Side-chain replacements in a nanobody against Immunity protein 74

A protein surface that mixes oily and charged groups sets a binder two tasks at once: to shield the hydrocarbon from water, and to offer partners to any polar groups it covers. Immunity protein 74 from Capnocytophaga presents such a site, where a helix and a neighbouring strand display aliphatic and aromatic side chains among glutamates and lysines. All structures and outcomes here are computed rather than measured, with each replacement judged by how its predicted interface is rated.

Target sequence: MVKIEKITRGQITISYKGQYYNILGEGLLLTEGNAYSYIIYRNSIDNTLSYVEQETILQAIIEHFWSKGQKVIIE

Starting nanobody: QVQLQESGGGLVQPGGSLRLSCAASGFTISDYKMSWVRQAPGEGREWVSRISRGDGSTYYADSVKGRFTIARDNVKNTLYLLMDSLKSDDTAVYYCARLKFSIRRNEYDEYWGQGTQVTVSS

The predicted pose of the binder on its target:
């Protein structure tokens, strides 16, 4: 289970299987007509995790923002 | 063509109950994660509940946990939201949604119904 611990303008901290991970990103200013609020730099995810584990983390982050009516860009 | 049609909303007193329905066409509902999302006047969207494809695990926002139940009927291809112990804060338009993000395609796939109004007032 992935838990979102902290979101700042430059990174997201998550916990997964008892470990903490920092994923680099970029907060965006919300404007009318634009629901994109964050950019995630996918190559910043710890590469010792399997591809499936990395996708699990990304989906959890995507769903976190989506539950607030917000979208992310994956770069 | 994918279509979602909500129904079952209405005016209800505090403490009352409603069952919302979402008839799906153009796809098999059990093959997809399905969600209920609500929007109160002048506010952003609030995710309410989700049911997973496959095992059908259910998830609820803290604000509705213990009061709302998401369910699906695969024979009727219909999603339900059973709402009990309704409060004024539950007043909103309720949307049924099929929401998926494809990491490989880097794309949001979203299908929304038109919504059904739920109003809780005395």
């Amino acid at each position: 289970m992935v838990k979102i611990e902290k979101i700042t303008r430059g990174q997201i901290t998550i916990s997964y299987k008892g470990q903490y991970y920092n994923i680099l990103g970029e907060g965006l200013l919300l404007t009318e007509g634009n629901a994109y609020s964050y950019i995630i730099y996918r190559n910043s995810i710890d590469n010792t995790l399997s591809y499936v584990e990395q996708e699990t983390i990304l989906q959890a982050i995507i769903e976190h923002f989506w539950s607030k009516g917000q979208k992310v860009i994956i770069e | 063509q994918v279509q979602l049609q909500e129904s079952g909303g209405g005016l209800v007193q505090p403490g009352g109950s409603l069952r919302l329905s979402c008839a799906a066409s153009g796809f098999t509902i059990s093959d997809y994660k399905m969600s209920w999302v609500r929007q109160a006047p002048g506010e952003g969207r609030e995710w309410v509940s989700r049911i997973s494809r496959g095992d059908g695990s259910t998830y609820y926002a803290d604000s509705v946990k213990g009061r709302f139940t998401i369910a699906r009927d695969n024979v009727k291809n219909t999603l339900y939201l059973l709402m009990d112990s309704l409060k004024s804060d539950d007043t909103a338009v309720y949307y049924c949604a099929r929401l998926k993000f494809s990491i490989r395609r880097n794309e949001y796939d979203e299908y929304w119904g038109q919504g059904t109004q739920v109003t809780v007032s005395s």

Residues are numbered sequentially along each chain, without an antibody numbering scheme. Most contacts come from CDR3, the nanobody's third binding loop. Each variant is made from the running best, initially the starting design, and its replacements are carried forward only if it improves on that design.

The first variant changes tyrosine 108 to tryptophan in CDR3. The tyrosine lies against target Ile62, Trp66 and Lys71 and hydrogen bonds to the backbone of target Val72. Predicted binding is far weaker, and no reliable bound arrangement emerges. Tryptophan is aromatic too, but probably fits poorly because it is larger and lacks the hydroxyl.

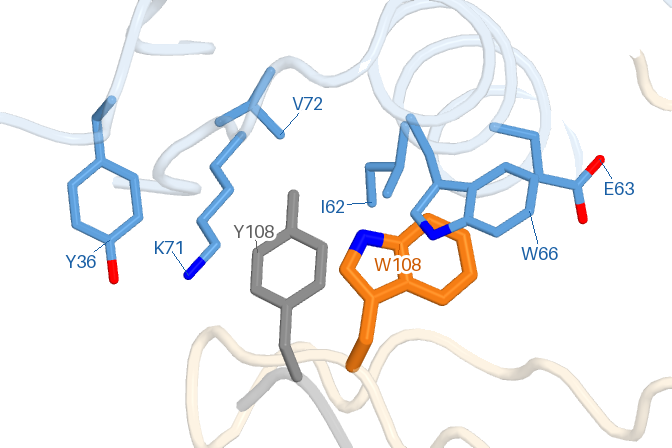
Tyrosine 108 to tryptophan, with the old side chain gray, the new one orange, and target residues including Ile62, Trp66, Lys71 and Val72 blue. Dashes in these pictures mark polar contacts in a single prediction; the text follows the consensus of the predictions, so the two can differ.

In CDR2, arginine 50 to serine replaces a residue that forms a salt bridge with target Glu63. The predicted effect is strongly negative. The nanobody's placement becomes uncertain, plausibly because a short, neutral serine leaves the glutamate without one of its positive partners.

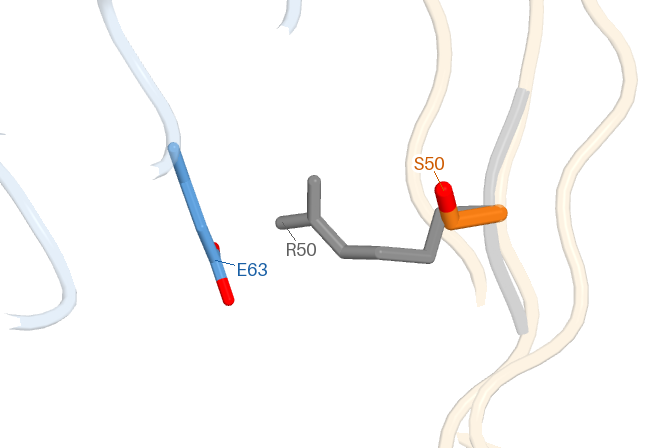
Arginine 50 to serine, overlaid on the earlier pose beside target Glu63.

The next variant combines serine 35 to glutamate in CDR1 with isoleucine 103 to leucine in CDR3. The serine has no consistent target contact, while the isoleucine rests on Glu55, Leu58 and Gln59 of the target helix. The pair is predicted to be tolerated, with no net gain, and is not kept. Binder Leu103 meets the same helix residues, binder Glu35 only grazes target Trp66, and binder Trp112 gains contact with that ring.

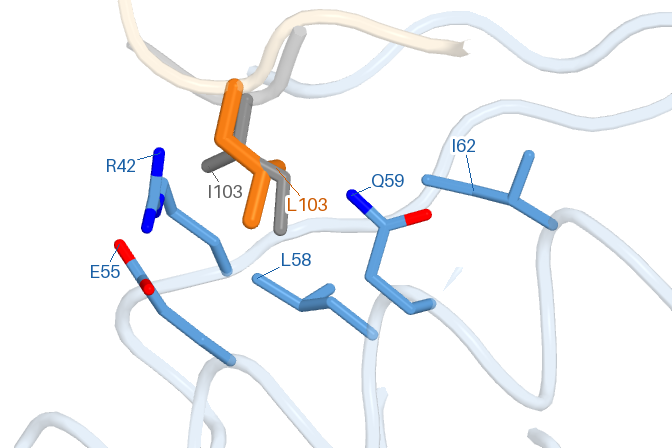
Isoleucine 103 to leucine near target Glu55, Leu58 and Gln59.

Isoleucine 103 to leucine, at the same helix contact, is then paired with lysine 100 to glycine. The lysine makes only glancing contact with target Trp66. This combination is expected to hurt badly, and it yields no dependable complex. So slight a contact hardly explains the loss, although a flexible glycine could loosen CDR3.

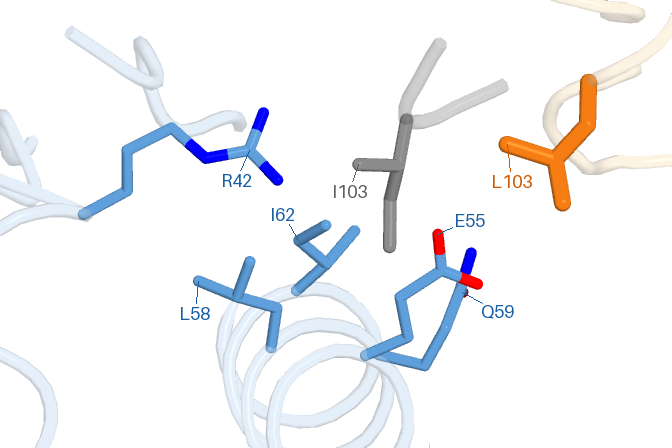
Isoleucine 103 to leucine, overlaid on the earlier pose by target Glu55, Leu58 and Gln59.

Tyrosine 108 to leucine returns to the ring that touches target Ile62, Trp66 and Lys71 and bonds to target Val72. The replacement is predicted to be severely damaging, leaving the binding geometry unresolved. Since neither leucine nor tryptophan substitutes, the site seems to need tyrosine's particular combination of ring and hydroxyl.

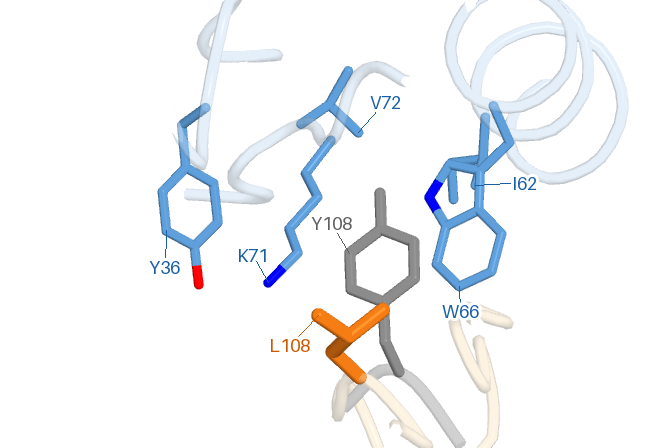
Tyrosine 108 to leucine among target Ile62, Trp66, Lys71 and Val72.

Phenylalanine 101 to alanine alters a CDR3 residue whose ring covers target Ile62 and Ile74 and whose backbone hydrogen bonds to target Gln59. Predicted binding falls sharply, with no well-defined complex. A methyl group is probably too small to cover the two isoleucines.

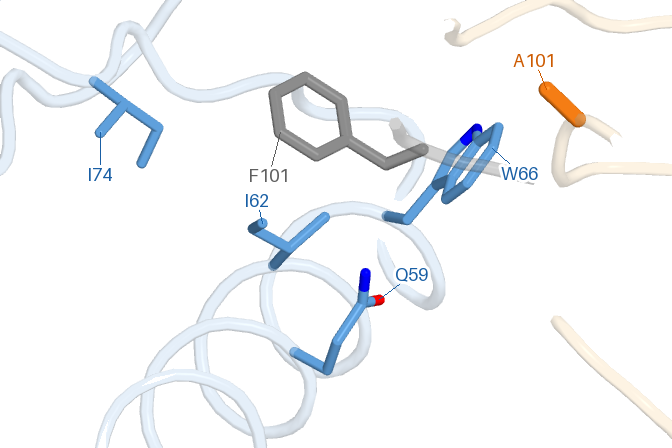
Phenylalanine 101 to alanine, overlaid on the earlier pose near target Gln59, Ile62 and Ile74.

Asparagine 106 to aspartate changes a side chain that hydrogen bonds to the backbone of target Ile74. The predicted effect is large and negative, and the new contacts cannot be assigned. The two residues have similar shapes, so the likely cause is the loss of the amide's hydrogen bond donor or the arrival of a charge beside the strand.

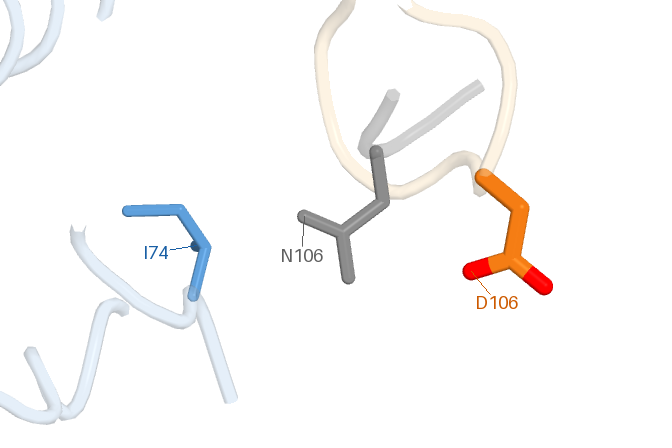
Asparagine 106 to aspartate, overlaid on the earlier pose beside target Ile74.

Isoleucine 103 to leucine now appears alone, at the position facing target Glu55, Leu58 and Gln59. Predicted binding is stronger, and this variant becomes the running best. The partners are unchanged, so moving the branch point one carbon outward may simply improve the fit. By comparison, glutamate at binder position 35 appears to cancel this gain, and glycine at position 100 appears responsible for the large loss in its pairing.

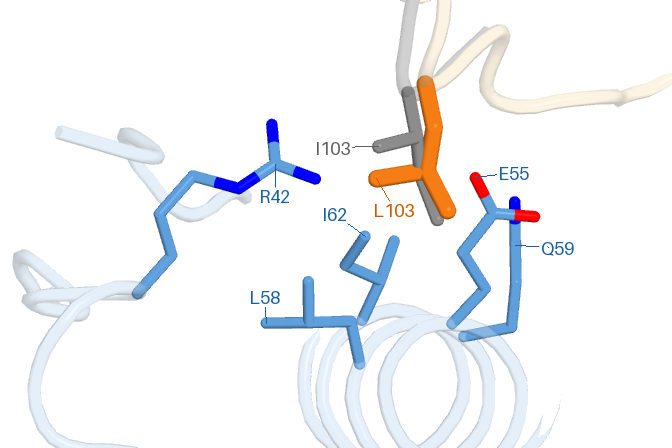
Isoleucine 103 to leucine with target Glu55, Leu58, Gln59 and Ile62.

Phenylalanine 101 to leucine comes next, together with glutamate 110 to aspartate. The phenylalanine spans target Ile62 and Ile74, and the glutamate leans on target Trp66 while forming a salt bridge with target Lys71. Together they are expected to hurt greatly. No convincing complex forms; both shorter side chains may fail to reach their partners, but their effects cannot be separated here.

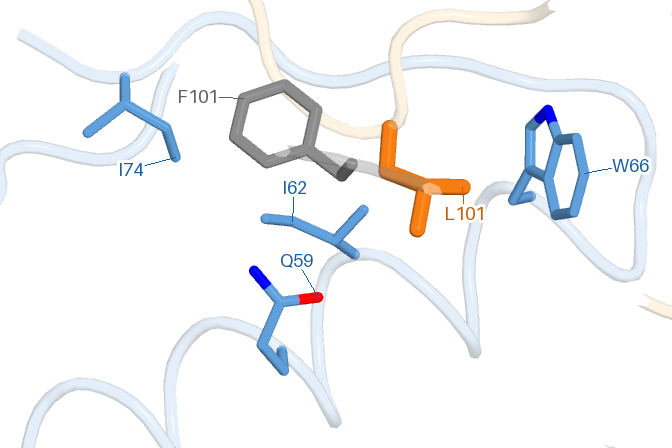
Phenylalanine 101 to leucine near target Gln59, Ile62, Trp66 and Ile74.

Another variant joins lysine 33 to phenylalanine with phenylalanine 101 to leucine. The lysine, in CDR1, pairs with the charge of target Glu63, and the original ring at 101 covers the two target isoleucines. Predicted binding is much weaker, with the nanobody's position left in doubt. The lost positive charge, the lost ring or both could be responsible.

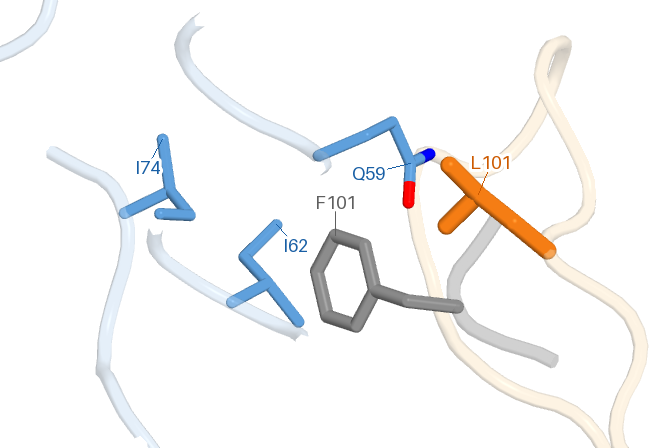
Phenylalanine 101 to leucine, overlaid on the earlier pose by target Gln59, Ile62 and Ile74.

Leucine 103 to valine and tyrosine 108 to glutamate alter, respectively, the contact around target Leu58 and that around target Trp66 and Val72. The pair is predicted to be highly damaging and gives no trustworthy structure. Valine has less reach, and glutamate puts a charge where a ring met nonpolar surface, so either may contribute.

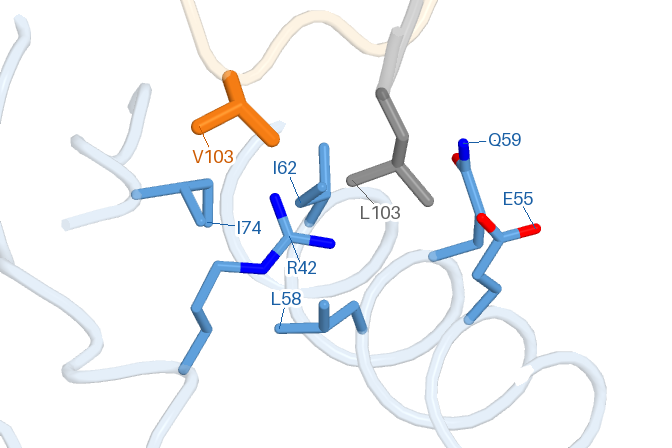
Leucine 103 to valine, overlaid on the earlier pose near target Glu55, Leu58 and Gln59.

Leucine 99 to phenylalanine is combined with serine 102 to aspartate, both in CDR3. The leucine touches target Trp66, whereas the serine has no stable partner on the target. The predicted effect is positive, and both replacements join Leu103 in the running best. Binder Phe99 reaches target Ile62 and Glu63 as well as Trp66, while binder Asp102 makes no lasting contact. Binder Ser35 and Val37 now meet target Trp66, and binder Lys33 lies against target Glu63, although binder Glu110 loses its packing against the tryptophan. The larger ring plausibly fills the interface better, but neither replacement is tested alone.

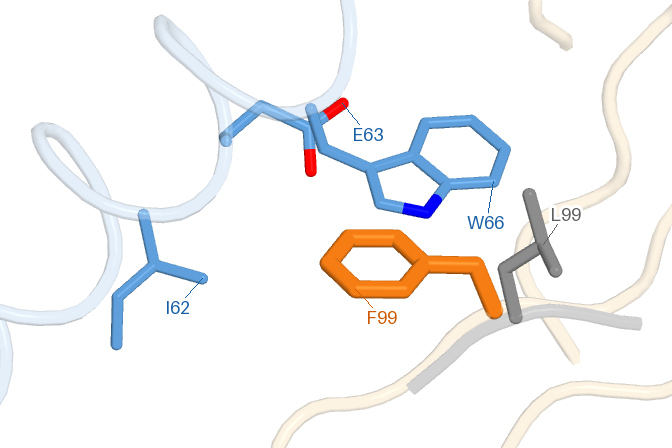
Leucine 99 to phenylalanine beside target Ile62, Glu63 and Trp66.

On this background, phenylalanine 101 to leucine is made singly, exchanging the ring over target Ile62 and Ile74. Predicted binding drops steeply, and the complex is no longer well defined. Hydrophobic character alone seems insufficient, perhaps because leucine lacks the ring's length and flat face.

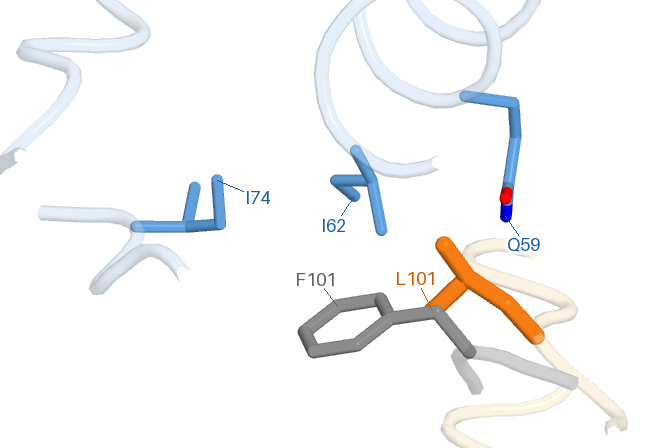
Phenylalanine 101 to leucine, overlaid on the earlier pose with target Gln59, Ile62 and Ile74.

Serine 35 to asparagine changes a residue that now borders target Trp66. Predicted binding is essentially unchanged, so the serine stays. Asparagine keeps that contact, while binder Phe99 loses touch with target Ile62. The position seems to have room for a slightly larger polar group.

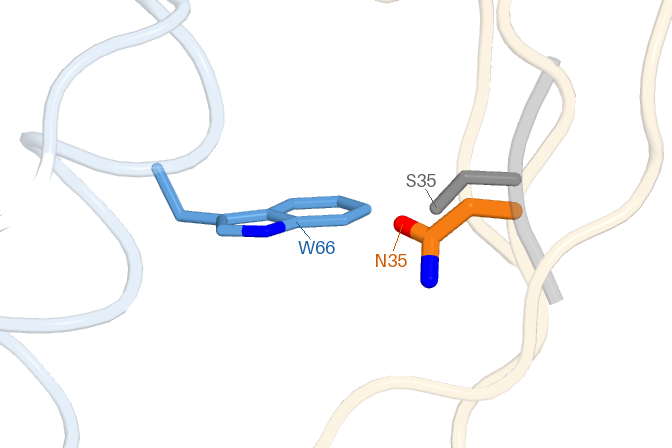
Serine 35 to asparagine beside target Trp66.

Aspartate 102 to serine is accompanied by glutamate 110 to tyrosine. The aspartate has no regular target partner, while the glutamate hydrogen bonds to target Trp66 and forms a salt bridge with target Lys71. The predicted effect is heavily negative, and no clear binding arrangement remains. Losing the glutamate's polar bonds is the likelier cause, since earlier designs accommodate Ser102, but this variant does not isolate it.

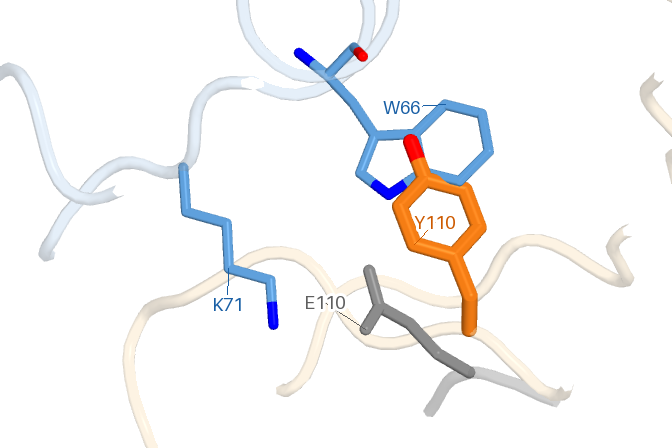
Glutamate 110 to tyrosine, overlaid on the earlier pose near target Trp66 and Lys71.

Serine 35 to valine and phenylalanine 101 to methionine change a neighbour of target Trp66 and the ring across target Ile62 and Ile74. Predicted binding is far weaker. The valine still touches target Trp66, and the methionine retains the backbone bond to target Gln59 and the contact with Ile62, but misses Ile74. Binder Lys33 also stops packing against target Glu63. Poorer coverage of the isoleucines would fit the other results at position 101, though the valine may share the blame.

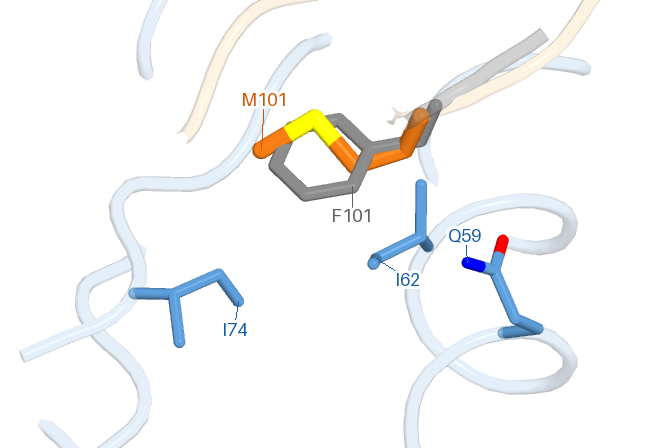
Phenylalanine 101 to methionine with target Gln59, Ile62 and Ile74.

Phenylalanine 101 to alanine is repeated in the running best, where the ring still lies on target Ile62 and Ile74. It is again predicted to be very damaging, with no reliable placement of the nanobody. The added ring at binder position 99 apparently cannot compensate.

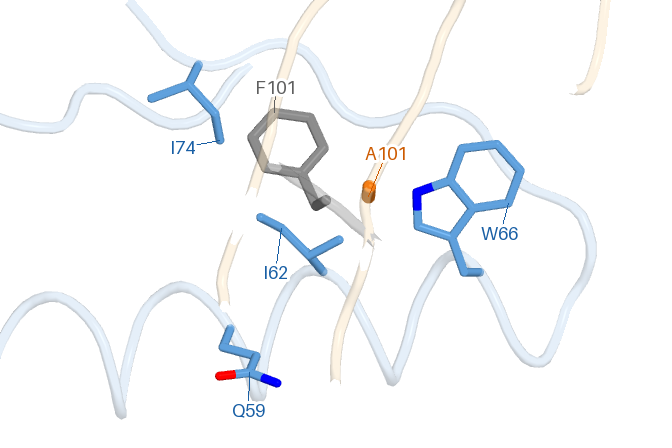
Phenylalanine 101 to alanine near target Gln59, Ile62, Trp66 and Ile74.

The best design overall carries leucine 99 to phenylalanine, serine 102 to aspartate and isoleucine 103 to leucine. Its predicted binding is far stronger than that of the start, and its interface is modelled with moderate confidence.

Final nanobody: QVQLQESGGGLVQPGGSLRLSCAASGFTISDYKMSWVRQAPGEGREWVSRISRGDGSTYYADSVKGRFTIARDNVKNTLYLLMDSLKSDDTAVYYCARFKFDLRRNEYDEYWGQGTQVTVSS

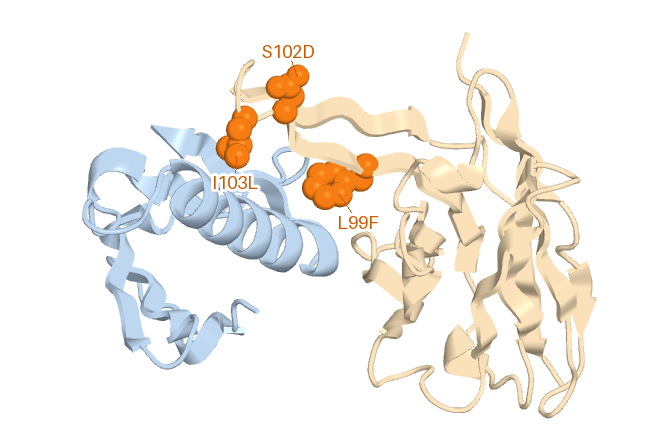
The whole final complex, with the target pale blue, the binder pale orange, and side chains that differ from the start as orange spheres.

For this target, the predictions favor a CDR3 that lays closely fitted hydrophobic side chains across the helix and strand. Binder Phe101 spans target Ile62 and Ile74, binder Tyr108 and Phe99 cover target Ile62 and Trp66, and leucine suits position 103 better than isoleucine. The support for Phe99 comes only in company with Asp102. Around this core, the predictions favor specific polar partners: binder Tyr108 and Asn106 bonding to the target strand's backbone, binder Arg50 facing target Glu63, and, on less direct evidence, binder Lys33 and Glu110 pairing with target Glu63 and Lys71 respectively. Binder position 35 accepts serine or asparagine. The changes to avoid in the binder are alanine, leucine and probably methionine at 101, loss of the tyrosine at 108 or the arginine at 50, aspartate at 106, and glycine at 100.